The chemical problem posed by this site was one of mixed character. The target offered a surface of helices on which greasy and aromatic side chains lay among acidic and basic ones, so a binder had to cover nonpolar surface while giving each nearby charge or polar group a suitable partner. The target was a coil containing protein from unclassified Caudoviricetes, the tailed bacteriophages, and the binder was a minibinder of 69 residues. All structures and outcomes described here were computed by a prediction model, and none was tested by experiment.

The target sequence was: MDIEKELHYLKGIAAEYAQQRAHMEYLKEFRKSKKAMLINEAAKEGLKTAQERESYAYSHEEYLCLLDGLKVATEDAERLRIMIKTCEMQIDAKKTREMRDMAEMRLR
The starting binder sequence was: DDDDDEESLRRRVREARQAIDRIDEDDDDDDARRRRRQLTSFVNFVLKNYPGNPEKLARYLKQILVMAR

A model of the two together, with the target as the first chain:
């Protein structure tokens, strides 16, 4: 495969990774904010103990939705990270082969 | 699968965009403006990058809707 085509591909997946990772990190922080909002909602609904309020927040459909969202965002970010690493390894392998081939040509 | 039809996906996209448009109803809320910008950008990103995966798109649009509320 042409190194220039691999570099172009790498640039594209790096941009995708940046977007995906940024969302993953934002979602981590938003999840904490959502939990706090739900704990406050539980207090307004009359739940008096910290344990009751936390149970309300952690079992809430919106909190569970954000947990699922974080799972899928993490999976996609990790996939892209691995694809980047693989592409870098392929580029390095091709450069090594080209250097070896040039060295052999000089010995002939 | 009946749950992943194209009309259901279009409805989820419409709902997510409408919820995002309601963010930043307050004049001076920088966090709301940032949230609106980030969610809009990410909706566009997932539609561009996962067009053949309606189940993944539904999962992302559901969480985006929650984040927009």
């Amino acid at each position: 495969m042409d190194i220039e085509k691999e570099l172009h591909y790498l640039k594209g997946i790096a941009a995708e990774y940046a977007q995906q990772r940024a969302h993953m990190e934002y979602l981590k922080e938003f999840r904490k904010s959502k939990k706090a909002m739900l704990i406050n909602e539980a207090a307004k609904e009359g739940l008096k103990t910290a344990q009751e309020r936390e149970s309300y927040a952690y079992s809430h459909e919106e909190y569970l939705c954000l947990l699922d969202g974080l799972k899928v965002a993490t999976e996609d970010a990790e996939r892209l990270r691995i694809m980047i690493k693989t592409c870098e390894m392929q580029i390095d392998a091709k450069k090594t082969r080209e250097m070896r081939d040039m060295a052999e040509m000089r010995l002939r | 699968d009946d749950d992943d039809d194209e009309e259901s996906l279009r409805r989820r996209v419409r709902e997510a965009r409408q919820a995002i448009d309601r963010i930043d109803e307050d004049d001076d809320d920088d966090d709301a403006r940032r949230r609106r910008r980030q969610l809009t950008s990410f909706v566009n990103f997932v539609l561009k990058n996962y067009p053949g995966n309606p189940e993944k798109l539904a999962r992302y649009l559901k969480q985006i809707l929650v984040m927009a509320r």

On the target, one stretch of the site ran from E16 to K34 and included H23, Y26, L27 and F30; the other ran from E62 to R79 and included C65, L66, D68, V72, A73 and D76. The binder met them with its second and third helices and the loop between. In the starting model, binder F42 and F45 lay against the first stretch, while binder K56 and R59 formed salt bridges with target D76 and D68. Binder Y60 hydrogen-bonded to target Q20, D76 and the backbone of V72, and binder M67 sat among H23, Y26, L27 and F30. This design was the first template.

The first trial combined two swaps in the binder's third helix, Q63H and M67L. The pair was predicted to destabilize the complex by a large margin, and the template stood. Q63 had hydrogen-bonded to target H23 and touched G69, while M67 had covered the nonpolar patch around L27 and F30. The model settled on no reliable placement for the variant, so its new contacts could not be read, nor the blame divided.

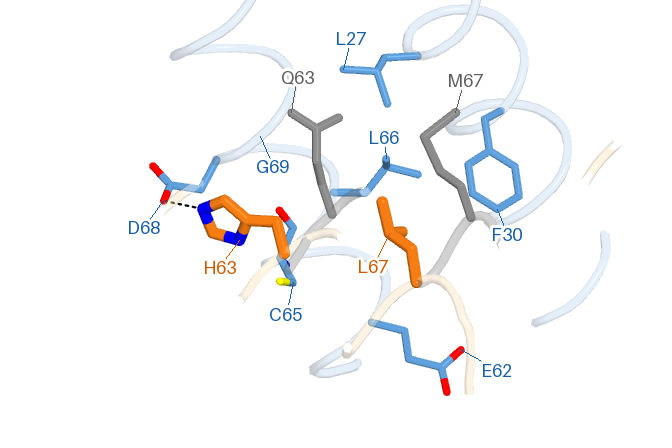
Binder swaps Q63H and M67L near target L27, F30, C65, L66 and G69, with the old side chains in gray, the new ones in orange and the target's residues in blue. Only one of the repeated predictions is pictured each time, with dashes for its possible hydrogen bonds; some don't hold up in repeat predictions, and the text doesn't count them.

The second trial paired F42L, in helix 2, with V66I, in helix 3. It was expected to be a much weaker binder, and the template was kept. F42 had rested on target Q20 and H23, and V66 on E62, C65 and L66. The first swap removed an aromatic ring and the second added bulk; either might have disturbed the fit, but without a dependable pose the two could not be separated.

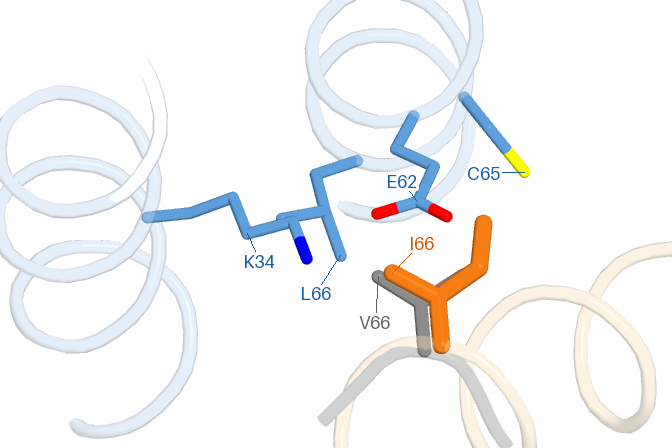
The V66I swap beside target K34, E62, C65 and L66.

In the third trial a single swap, K62G, was made in helix 3. It scored far below the template, which therefore remained. K62 had laid its chain against target C65. Glycine has no side chain to do so and also loosens helices, a plausible reason for the fall, although the variant's pose was too uncertain to show which effect mattered.

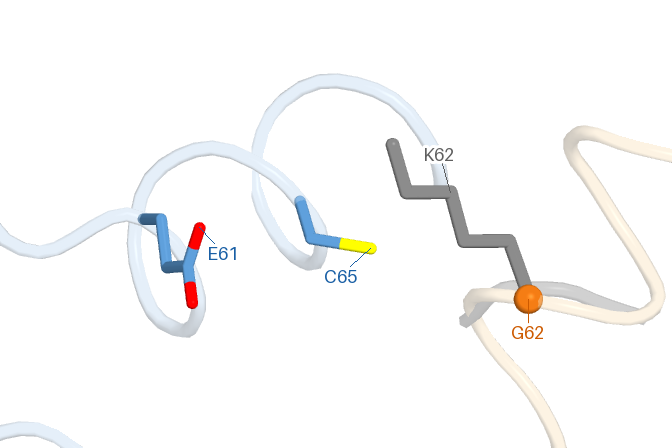
The K62G swap beside target E61 and C65.

The fourth trial made M67L alone. This variant was predicted to bind far more weakly, and the template was unchanged. The long, flexible methionine had reached H23, Y26, L27 and F30 of the target; the shorter, branched leucine probably could not cover the same patch, though no trustworthy pose confirmed this. The result also showed that M67L could by itself account for the loss in the first trial, leaving Q63H unjudged.

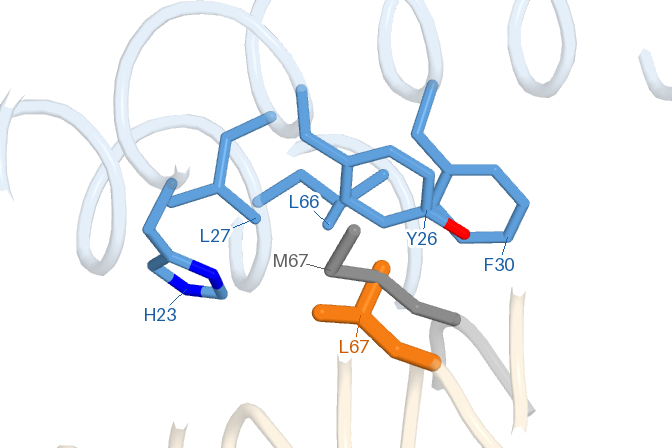
The M67L swap beside target H23, Y26, L27, F30 and L66.

The fifth trial introduced S41D in helix 2, at the margin of the interface. It scored level with the template, and was not carried forward. S41 had only brushed target Q19, and D41 made no lasting contact with the target. Neighboring F42 lost its contact with Q20, at no evident cost. A position so lightly engaged would be expected to tolerate a new charge.

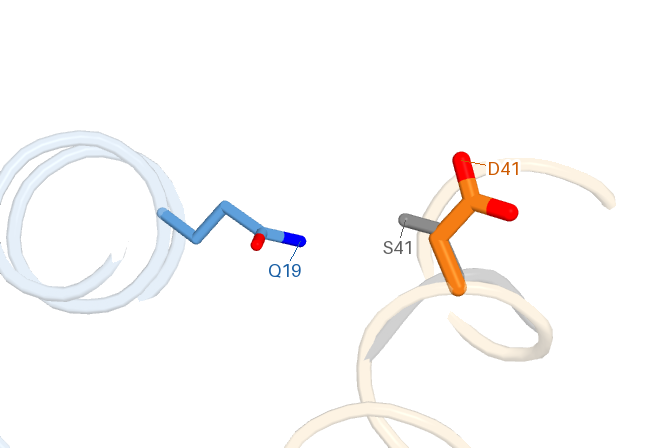
The S41D swap beside target Q19.

The sixth trial was Y60F, which removed one hydroxyl group from a residue in the middle of the interface. It was predicted to destabilize the complex severely, and the template stayed in place. That hydroxyl had hydrogen-bonded to target Q20, D76 and the backbone of V72. Phenylalanine keeps the ring but can form none of these bonds, which is the likely reason for the loss, although the variant's own pose was unclear.

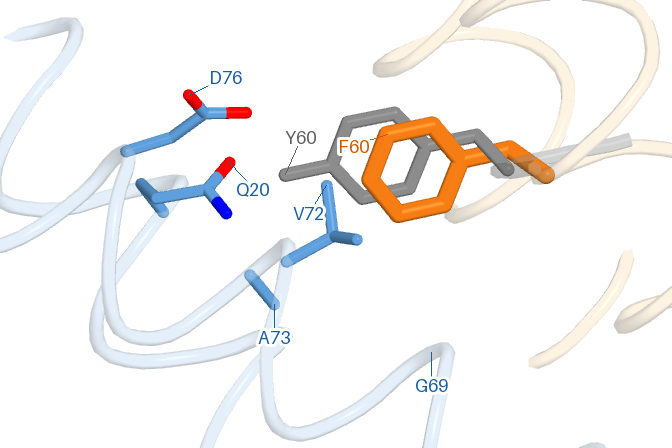
The Y60F swap beside target Q20, G69, V72, A73 and D76.

The seventh trial joined Y50R, in the loop, to Y60T, in helix 3. The double variant was expected to have greatly reduced affinity, and the template was retained. Y50 had hydrogen-bonded to target Q20, D76 and R79. Threonine at 60 restores a hydroxyl but lacks the ring that had covered V72 and A73, so it may have been too small; R50 could also have contributed, and the unresolved pose did not decide between them.

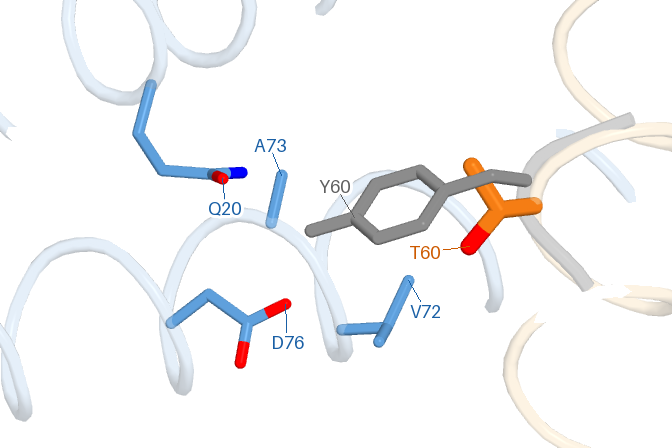
The Y60T swap, with the variant laid onto the earlier design's pose, beside target Q20, V72, A73 and D76.

The eighth trial combined S41D with Y50H. This pair was predicted to bind more tightly than the template and replaced it, so D41 and H50 were carried forward. H50 kept a hydrogen bond to target D76 but gave up those to Q20 and R79, and R35 and F42 also lost contacts. As S41D alone had been neutral, the gain probably came from H50 or from the pairing; a smaller ring that could still bond to the acid may have suited the loop better.

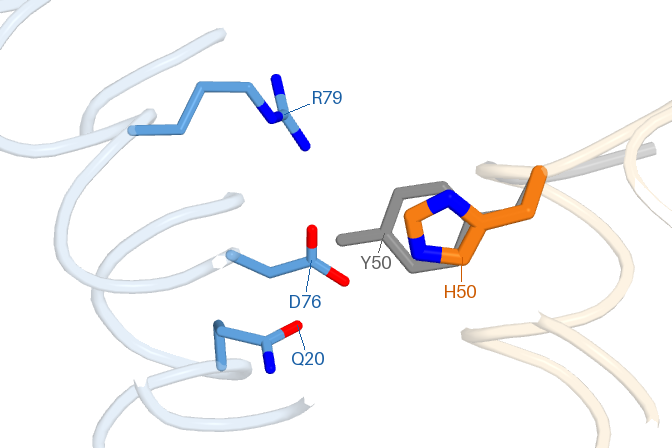
The Y50H swap beside target Q20, D76 and R79.

The ninth trial added L39I, in helix 2, and K56F, in helix 3, to the new template. It scored far below that template, which was kept. L39 had made only slight contact with target Y26, whereas K56 had formed a salt bridge with D76 and lain against V72. Phenylalanine cannot pair with an acid, a probable cause of the drop, but L39I was never tried separately and the pose was not reliable.

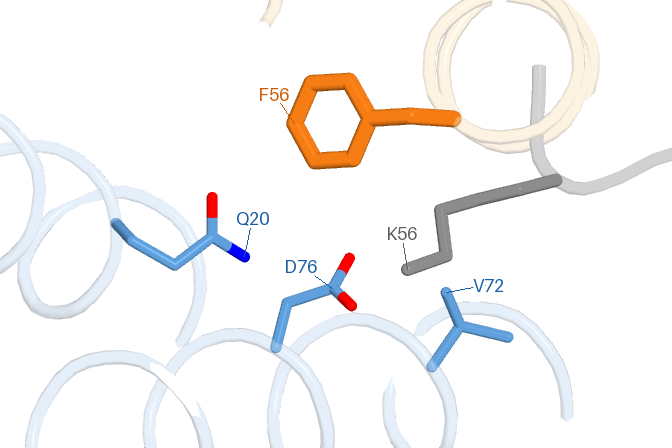
The K56F swap beside target Q20, V72 and D76.

The tenth trial was R59L, also in helix 3. It was expected to be a weaker binder, though not drastically so, and the template was unchanged. R59 had formed a salt bridge with target D68 despite the nearby positive charge of K71. L59 still touched D68 and V72 but could not neutralize the acid, the likeliest source of the loss. The hydrogen bonds from H50 to D76 and from Y60 to the backbone of V72 disappeared as well.

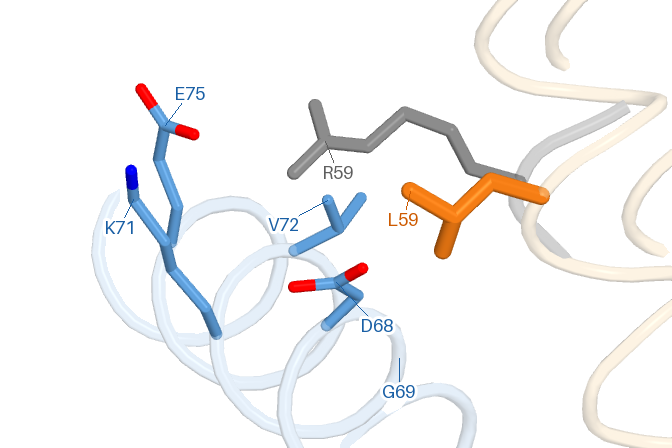
The R59L swap beside target D68, G69, K71, V72 and E75.

The eleventh trial paired L65A with M67L in helix 3. The variant was predicted to destabilize the complex strongly, and the template stood. Position 65 had no lasting contact with the target before or after. Here the binder adopted a different pose, in which L67 lay on target E62, C65 and L66 instead of the patch around Y26 and F30. M67L had already failed by itself, so the effect of L65A remained unknown.

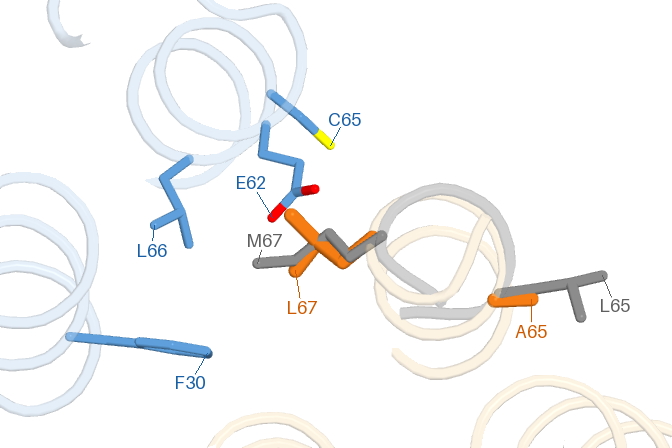
The M67L and L65A swaps, with the old binder laid onto the new pose, beside target F30, E62, C65 and L66.

The twelfth trial made R35V and F45I together in helix 2. It was predicted to bind far more weakly, and was not adopted. R35 had just grazed target Y26, while F45 had covered E16, Q19 and Q20. Loss of the broad aromatic face at 45 is a reasonable suspect, but R35V also removed a charge, and no firm pose was available to settle the question.

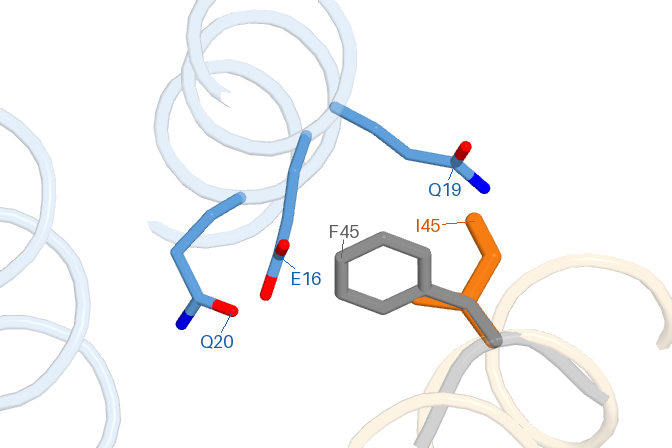
The F45I swap, with the variant laid onto the earlier design's pose, beside target E16, Q19 and Q20.

The thirteenth trial was Q63A, in helix 3. It was predicted to stabilize the complex by a large margin and became the new template. The swap gave up a hydrogen bond to target H23 and a contact with G69, while A63 rested on L66 and F45 gained contact with H23. Other contacts were lost, among them the bond from Y60 to the backbone of V72, so the tally alone did not explain the gain. A small nonpolar group may simply have suited the greasy neighborhood of L66 better than a polar amide.

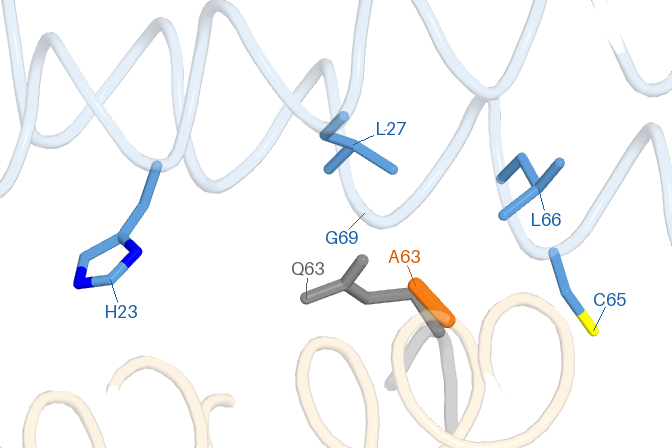
The Q63A swap beside target H23, L27, C65, L66 and G69.

The fourteenth trial tested F42Q in helix 2. It was expected to reduce affinity, and the template was kept. Both side chains lay against target H23, so the list of contacts did not account for the result. The likely difference was in quality: glutamine is polar and lacks the aromatic surface of phenylalanine.

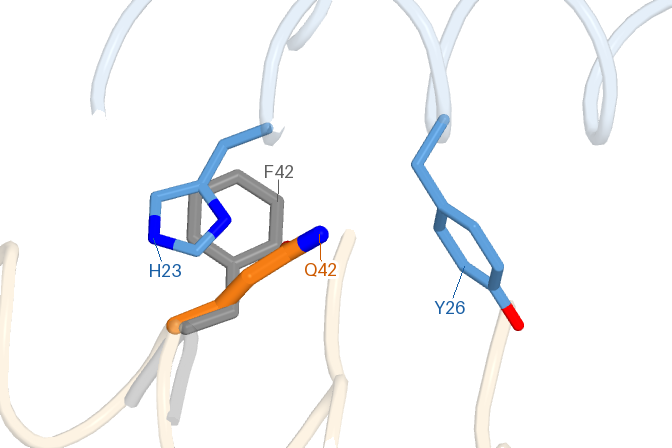
The F42Q swap beside target H23 and Y26.

The fifteenth trial combined N49Y, near the end of helix 2, with Y60E in helix 3. The pair scored far below the template, which was retained. Y49 touched target E16 less than N49 had. E60 kept its contact with V72 but lost the hydrogen bonds to Q20 and D76, and placed a negative charge close to that same aspartate. Repulsion there probably contributed, although N49Y was not isolated.

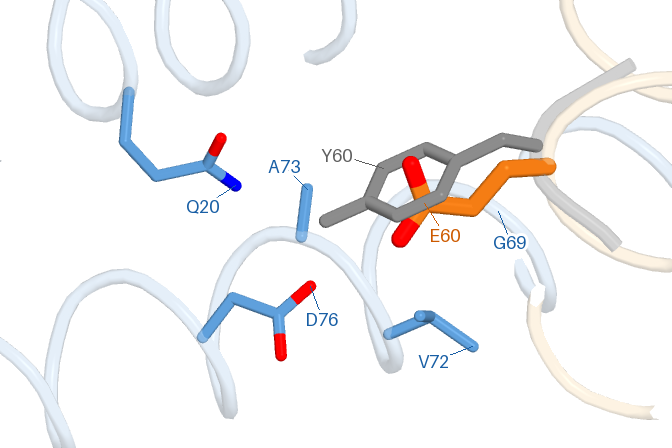
The Y60E swap beside target Q20, G69, V72, A73 and D76.

The sixteenth trial was R35K, in helix 2. It was predicted to bind about as well as the template and was not carried forward. R35 had lightly touched target Y26 and F30, while K35 rested on F30. Both residues are long and positively charged, which fits the absence of any clear change.

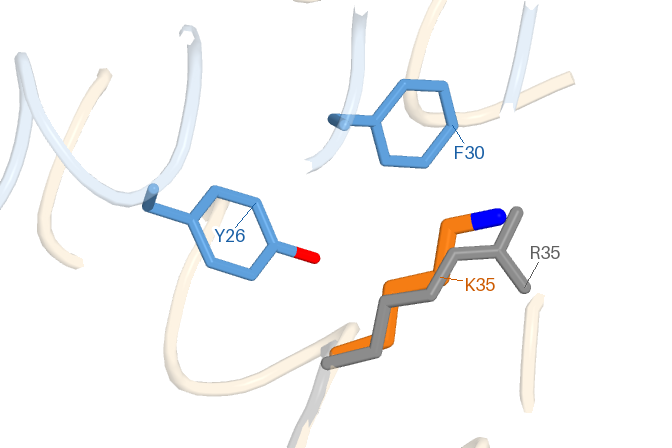
The R35K swap beside target Y26 and F30.

The best design overall was thus the one reached in the thirteenth trial, which carried S41D, Y50H and Q63A and was predicted to bind far more tightly than the start.

The sequence of this best design was: DDDDDEESLRRRVREARQAIDRIDEDDDDDDARRRRRQLTDFVNFVLKNHPGNPEKLARYLKAILVMAR

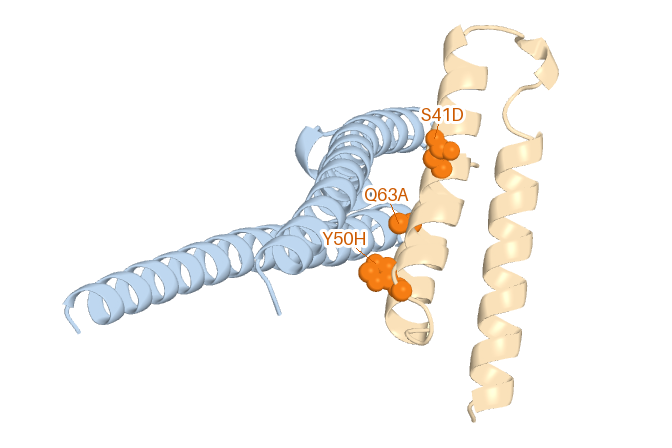
The whole complex of the best design, with the target in pale blue, the binder in pale orange and the side chains that differ from the start as orange spheres.

Taken together, the predictions favored a binder that met this target with a few well-matched side chains. Position 60 called for tyrosine, with both ring and hydroxyl, to serve Q20, V72, A73 and D76: removing the hydroxyl alone was costly, and the threonine and glutamate variants also fell, though each came with a second swap. Position 67 called for methionine over the nonpolar patch of Y26, L27 and F30, since leucine failed even alone. At 59, a positive charge facing D68 was preferred to leucine, and lysine at 56 probably played a similar part opposite D76. An aromatic residue was favored over glutamine at 42 and perhaps needed at 45, where isoleucine was tried only in company. Position 63, beside L66, favored small, nonpolar alanine over glutamine. Histidine at 50 was favored only alongside D41, while 35 accepted either arginine or lysine. The predictions advised against glycine at 62 and, more tentatively, against a negative charge near D76.